The target was a glyoxalase/fosfomycin resistance/dioxygenase domain-containing protein from Pedobacter, possibly a single domain of it.

Target sequence: MSNVIRYASVYIQNETESISFYTQYLKFTFCENVKLGVDEEWWILRKDERAETGIILIKLSTKALSKSTLILHTHDCILAYCRLREAGATELSTPLYSSLGLSFSFYDPNGNKIMLLEERKYNDLEI

Starting nanobody, numbered sequentially rather than by an antibody scheme: EVQLVESGGGVVQPGGSLRLSCVASRIISSDSYFAWYRQTPGNQRDWLATIFGDGKTYYADSVKGRFTVSRDNAKNTVYLQMNSLRPEDTALYYCRDNYGNYWGQGTLVTVSS

This is the structural model for those sequences.
């Protein structure tokens, strides 16, 4: 038996705005809303209904919210960047290459940082 | 194994212009886009500009209005026209397509008075 990551989670303040961000900009699909008593509510997002991983948006009724960083895979960082600019996303960092690959970041409406990462080996830099 | 060969770099005075070329060793598909990057020693490679197969172009704020990317699919070539050059544009310039897995040698641009 091995443990695997099933969901990452972020705290949200407004479910309508947050669901819109993750579905429209990051192309997640809303799957399920779960109420955990009076103080906590979850919106479960996955890439599709068969995806084994996803994101849970957590709304807490009474507490100050911490900020998280999510690092998400993309097959094509430059295409994603350009599409987000066309769609009106703001405060995107300029794409850059690092030892992990090509990446840029921006923020959800709650101040959580979203980094899109296209992992590549840097074979050309070793020449 | 896609090979992209950059050329056209050189020494130019501030306010000058240069045109860089990037020649691909294979036929450029309609899905391909090409991007220009630049790097100074000790720094990361920064994205500058992209041109898609349909001709749409995108630019980093630092170069918008001064640099123009274009492509000639018949020649398997992408160009970067650089105008109003500044000393801070001094760098090694690279191109890549969306399918390539490695960088070429780049072409050096030096802007000095």
């Amino acid at each position: 038996m091995s443990n695997v990551i099933r969901y990452a989670s972020v705290y949200i303040q407004n479910e309508t705005e947050s669901i819109s961000f993750y579905t429209q900009y990051l192309k997640f699909t809303f799957c399920e809303n779960v109420k955990l008593g009076v103080d906590e509510e979850w919106w479960i997002l996955r890439k599709d209904e068969r995806a084994e991983t996803g994101i849970i948006l957590i709304k807490l009724s009474t507490k100050a919210l911490s900020k998280s960083t999510l690092i998400l895979h993309t097959h094509d960082c430059i295409l994603a960047y350009c599409r987000l600019r066309e769609a009106g996303a703001t405060e995107l960092s300029t794409p850059l290459y690092s030892s992990l690959g090509l990446s840029f970041s921006f923020y959800d409406p709650n101040g959580n940082k979203i980094m899109l990462l296209e992992e590549r080996k840097y074979n050309d830099l070793e020449i | 194994e896609v090979q992209l060969v950059e050329s056209g770099g050189g020494v130019v005075q501030p306010g000058g212009s240069l045109r860089l070329s990037c020649v691909a060793s294979r036929i450029i598909s309609s899905d391909s886009y090409f991007a220009w990057y630049r790097q100074t020693p000790g720094n990361q490679r920064d994205w500058l500009a992209t041109i898609f197969g349909d001709g749409k172009t995108y630019y980093a704020d630092s170069v918008k209005g001064r640099f123009t990317v274009s492509r000639d699919n018949a020649k398997n070539t992408v160009y970067l026209q650089m105008n109003s050059l500044r000393p801070e544009d001094t760098a090694l310039y690279y191109c890549r397509d969306n399918y390539g897995n490695y960088w070429g040698q780049g072409t050096l641009v030096t802007v000095s008075s």

All structures and binding effects described here were computed, and none should be taken as an experimental result.

The first variant combined F52Y in the binder's CDR2 with Y102F in CDR3. F52 had rested against target L79 and C82, while Y102 only grazed target N123. The pair was predicted to diminish binding sharply, and no reliable pose emerged. A hydroxyl may have been unwelcome against the nonpolar L79 and C82, but the two effects could not be separated.

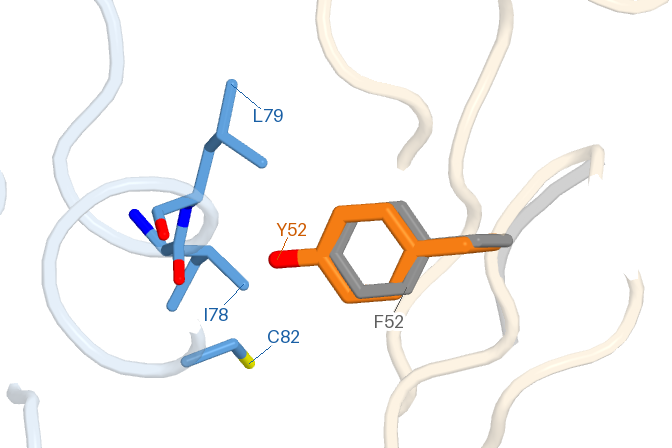
F52Y overlaid on the earlier pose near target I78, L79 and C82, with the old side chain gray, the new one orange and target residues blue. Throughout, dashed lines are the polar contacts of just the one model drawn; the text counts only contacts that most of the models share.

Next came Y33N in CDR1 with N101R in CDR3. Y33 had hydrogen-bonded to target D76 and lain against both D76 and I78; N101 had brushed target R120, K121 and N123. Predicted binding fell steeply, leaving the binder without a clear placement. Asparagine lacks tyrosine's reach and broad ring, and arginine brought positive charge toward basic target residues, so either could have been responsible.

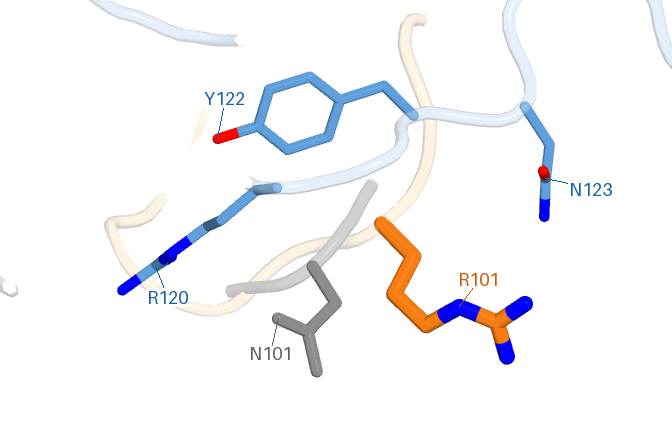
N101R with target R120, Y122 and N123.

N101R was then tested alone, replacing the asparagine that skimmed target R120, K121 and N123. It was predicted to diminish binding greatly, again with no trustworthy pose. Repulsion from R120 and K121 was a plausible cause in this version of the loop.

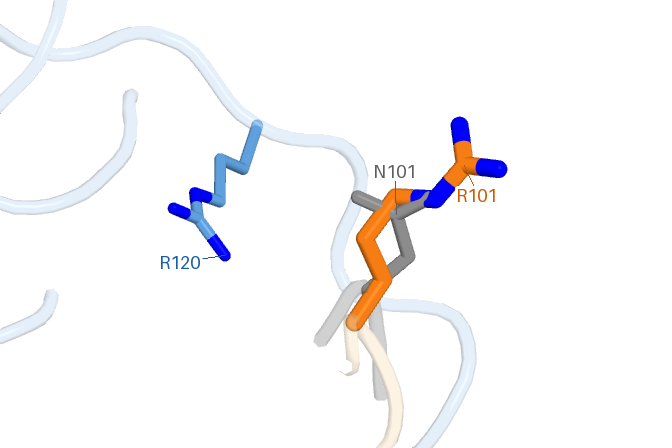
N101R overlaid on the earlier pose beside target R120.

Y58I altered a CDR2 tyrosine that lay against target C82 and E86 and hydrogen-bonded to E86. The model predicted a large loss of binding and could not settle on a complex. Isoleucine is hydrophobic but short and branched, so it probably replaced neither the ring's contact nor the hydrogen bond.

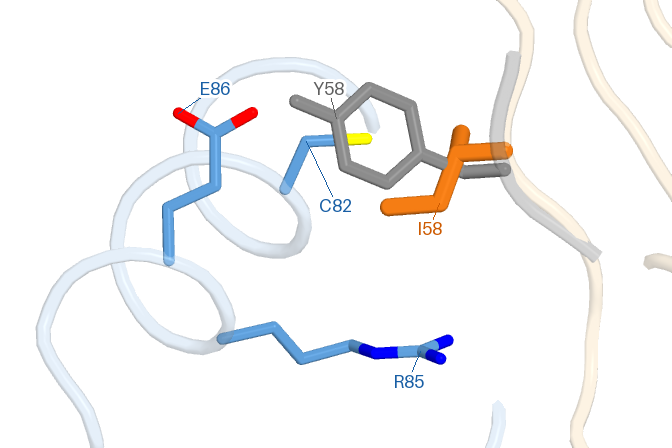
Y58I with target C82, R85 and E86.

Another variant paired I28L with N101R. I28, in CDR1, had no consistent target contact, and N101 sat at the fringe of target R120, K121 and N123. Together they were predicted to diminish binding severely. No dependable pose was found, so the conservative leucine apparently did nothing to offset the arginine.

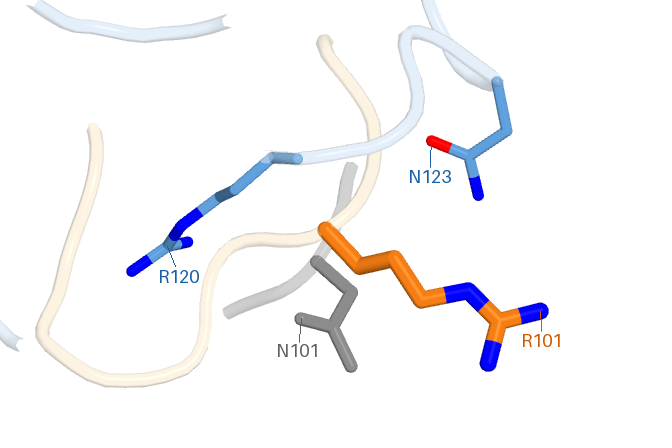
N101R overlaid on the earlier pose near target R120 and N123.

Y33E replaced the tyrosine that touched target I78 and hydrogen-bonded to target D76. Binding was predicted to drop heavily, and the complex became uncertain. Glutamate would remove the ring and set one carboxylate beside another, which likely made a poor match for D76.

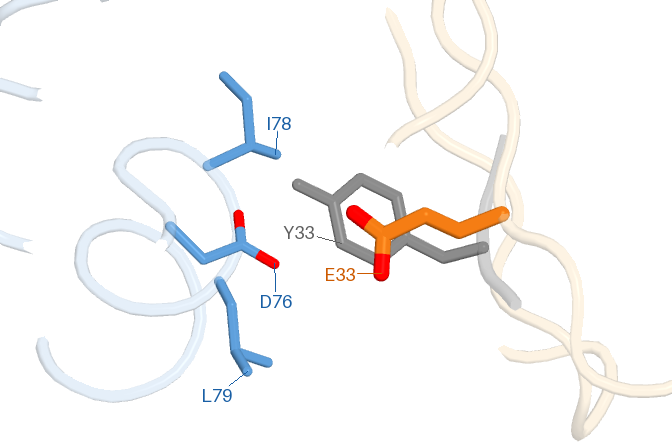
Y33E with target D76, I78 and L79.

Y59H and Y102L were introduced together. Y59, in CDR2, had hydrogen-bonded to target R85 through its backbone, and Y102 had lightly touched target N123. Predicted binding was essentially unchanged. Both contacts persisted, suggesting that neither a main-chain bond nor a glancing touch depended much on tyrosine. The starting design remained the incumbent, the best design so far.

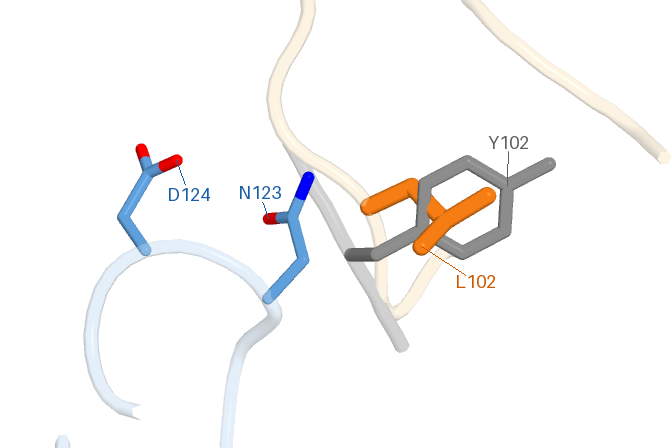
Y102L with target N123 and D124.

F34I changed a CDR1 residue with no stable target contact. This substitution was predicted to boost binding, and the variant became the incumbent. I34 made no steady contact either, but binder D31 gained a salt bridge to target R83, while binder Y37 and R96 lost their packing and hydrogen bond, respectively, with target Y97. The effect was presumably indirect, perhaps a shift in how CDR1 was supported.

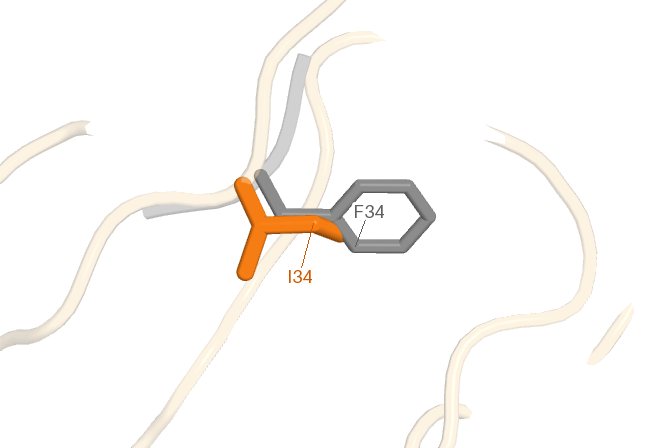
F34I, with no target residue close enough to be drawn.

With I34 in place, D31G removed the CDR1 aspartate that leaned on target L79 and paired with target R83. It was predicted to diminish binding drastically, and no convincing pose remained. Glycine offers neither charge nor side-chain contact, and its flexibility may also have loosened the loop.

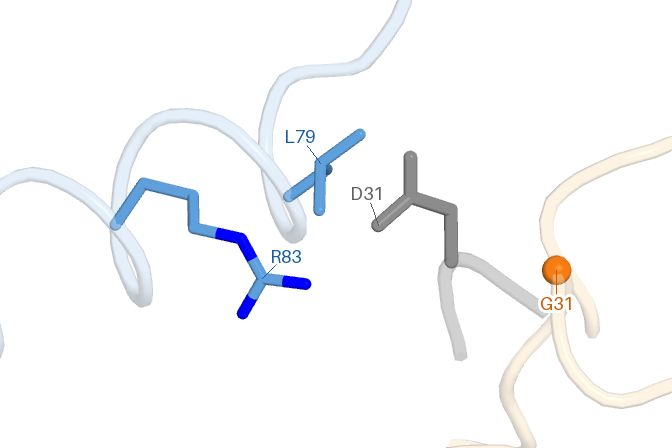
D31G overlaid on the earlier pose near target L79 and R83.

Y33M and Y58K exchanged two tyrosines at once, the first engaging target D76 and I78, the second target C82 and E86. The prediction was for far weaker binding, with no well-defined complex. Methionine could in principle cover I78 and lysine could pair with E86, but together these flexible chains apparently could not stand in for the hydroxyl-bearing rings.

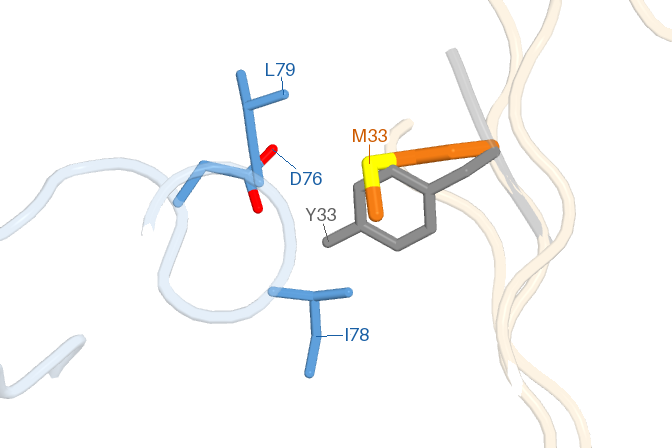
Y33M overlaid on the earlier pose near target D76, I78 and L79.

F52D was combined with G100N. F52 had covered target L79 and C82, and the backbone of G100, in CDR3, had hydrogen-bonded to target R120. This variant was predicted to diminish binding markedly and could not be placed reliably. Burying a charge against nonpolar residues was a likely cost, though losing glycine's backbone freedom might have contributed.

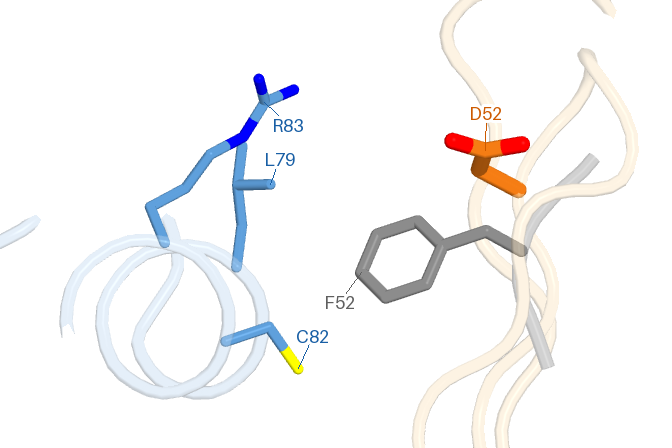
F52D with target L79, C82 and R83.

Y33W and Y102R replaced the tyrosine at target D76 and I78 and the one grazing target N123. A steep decline in binding was predicted, without a credible pose. Tryptophan keeps an aromatic surface but is bulkier and positions its hydrogen-bond donor differently. That may have spoiled the fit, although the arginine could not be excluded as a cause.

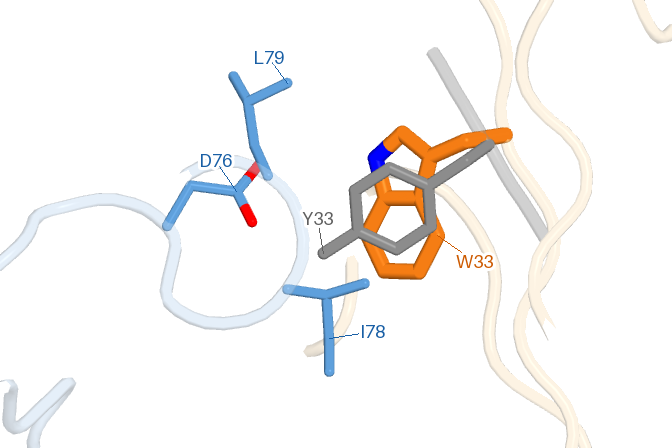
Y33W overlaid on the earlier pose near target D76, I78 and L79.

G100Y and N101R changed neighboring CDR3 residues. In the incumbent, both had hydrogen-bonded to target R120, G100 through its backbone. The pair was predicted to boost binding, and this variant became the incumbent, retaining I34. Y100 had no lasting target contact, but R101 lay against target H75, hydrogen-bonded to its backbone and formed salt bridges with target D76 and E118. Binder N98 also gained a hydrogen bond to D76, and binder Y33 now touched target L79.

Arginine suits such an acidic site, yet N101R alone had fared badly in the starting design. Y100, the earlier I34 or both may have reshaped the loop so that it could reach the site. Neither new substitution could be credited alone.

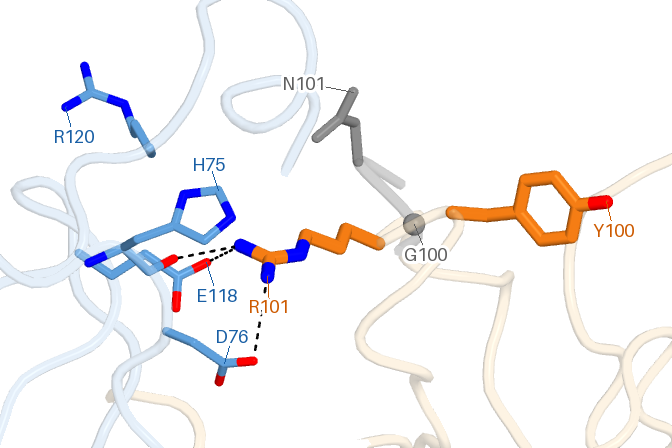
N101R and G100Y with target H75, D76, E118 and R120.

Y58F removed just the hydroxyl from the tyrosine that lay on target C82 and hydrogen-bonded to target E86. It was predicted to diminish binding substantially, leaving no secure pose. Because the ring was retained, this pointed to the hydrogen bond as important, consistent with the isoleucine result.

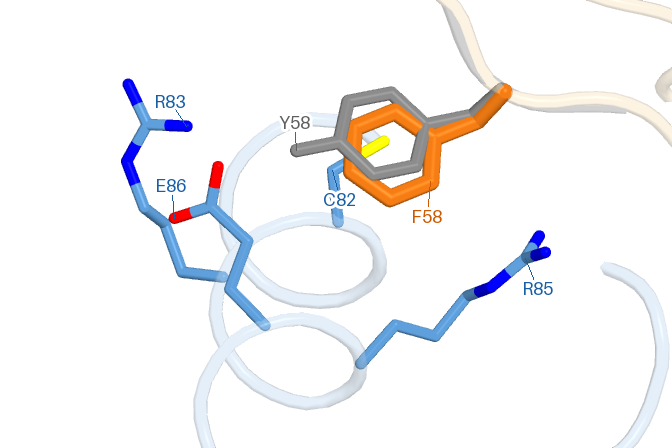
Y58F overlaid on the earlier pose near target C82, R83, R85 and E86.

Y59W enlarged the residue whose backbone bonded to target R85. The model predicted no appreciable change in binding, and the incumbent was kept. W59 made the same bond, and its larger ring apparently found nothing further to grip.

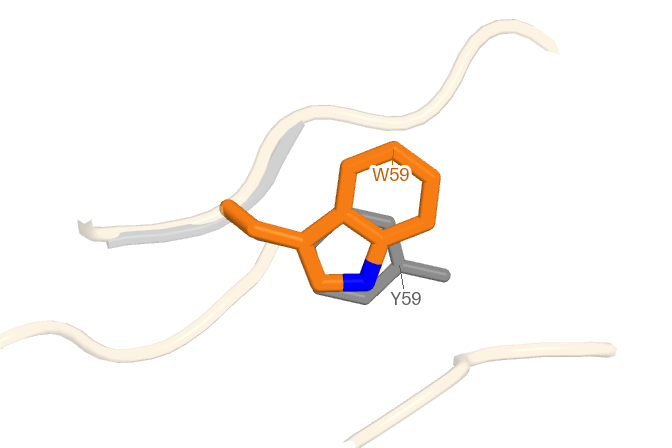
Y59W, with no target residue close enough to be drawn.

D31Y replaced the aspartate that touched target L79 and formed the salt bridge with target R83. This was predicted to diminish binding, though less severely than glycine had in the previous incumbent. Y31 made no steady target contact. Losing the charge pair was the likely common cause, but the contacts did not explain the difference in severity.

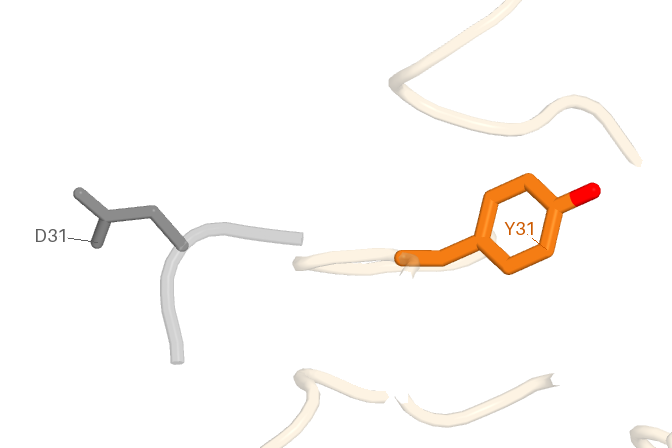
D31Y with the old binder overlaid on the new pose and no target residue close enough to be drawn.

F52E changed the phenylalanine resting on target L79 and C82. Predicted binding suffered badly, and the binder had no reliable placement. As a lone substitution, it supported the inference from the tyrosine and aspartate variants that this patch favors a nonpolar side chain.

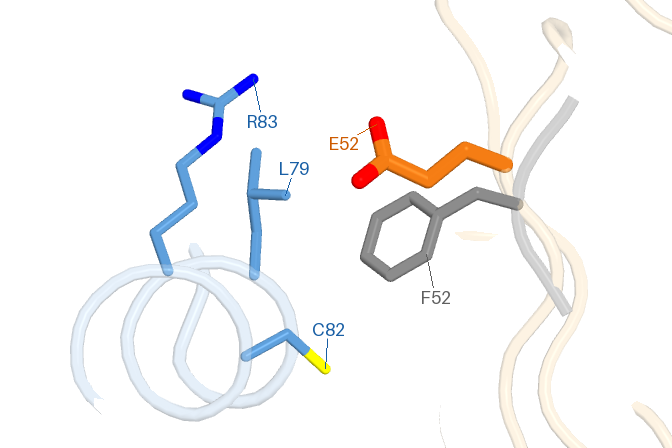
F52E with target L79, C82 and R83.

Y59R put a positive charge at the position whose backbone met target R85. Binding was predicted to stay about the same, so the incumbent stood. The bond survived, as it had with histidine and tryptophan, presumably because the side chain took no part in it.

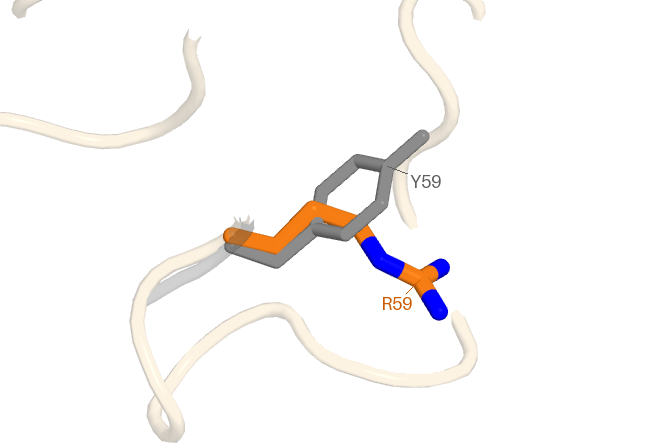
Y59R, with no target residue close enough to be drawn.

D31I was paired with R101D. D31 had engaged target L79 and R83, and R101 had engaged target H75, D76 and E118. The combination was predicted to diminish binding. I31 had no stable contact, and binder Y33 lost its contact with L79. D101 instead touched and hydrogen-bonded to target Y97 and bonded to the backbone of target K121. These new contacts seemingly did not make up for the lost salt bridges, though the cost could not be divided between the substitutions.

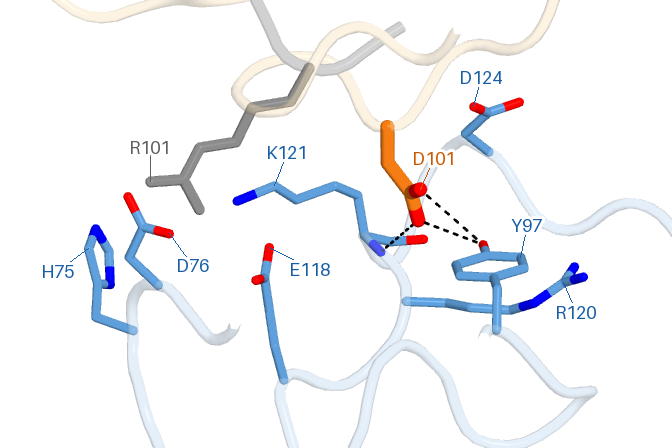
R101D with target H75, D76, Y97, E118, R120, K121 and D124.

The best design overall carried F34I, G100Y and N101R. It was predicted to bind far better than the starting nanobody, with moderate confidence in the modelled interface.

Final sequence: EVQLVESGGGVVQPGGSLRLSCVASRIISSDSYIAWYRQTPGNQRDWLATIFGDGKTYYADSVKGRFTVSRDNAKNTVYLQMNSLRPEDTALYYCRDNYYRYWGQGTLVTVSS

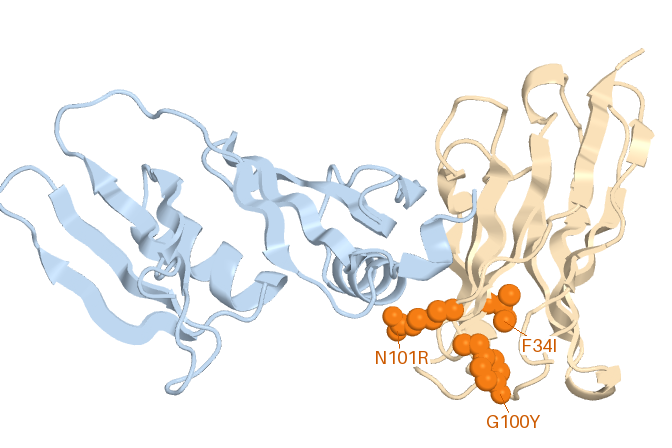
The final complex, with the target pale blue, the binder pale orange and side chains that differ from the start shown as orange spheres.

The predictions favored a binder that covered the target's helical I78, L79 and C82 with aromatic rings and matched the charges around them. That meant nonpolar phenylalanine at binder position 52 and tyrosines at 33 and 58, hydrogen-bonding to target D76 and E86. It also meant aspartate at binder 31, facing target R83, and arginine at binder 101, facing target D76 and E118, although the arginine was favored only alongside I34 and Y100. Framework residues completed the interface but were never varied: binder W47 met target I78, Y81 and P95, and binder R45 and W103 met target Y97.

Binder position 59 tolerated diverse side chains, and 102 accepted leucine. The changes to avoid, by these predictions, were polar or charged groups at binder 52, replacement of the tyrosines at 33 and 58, even by other aromatics, and loss of the charges that paired with the target at 31 and 101.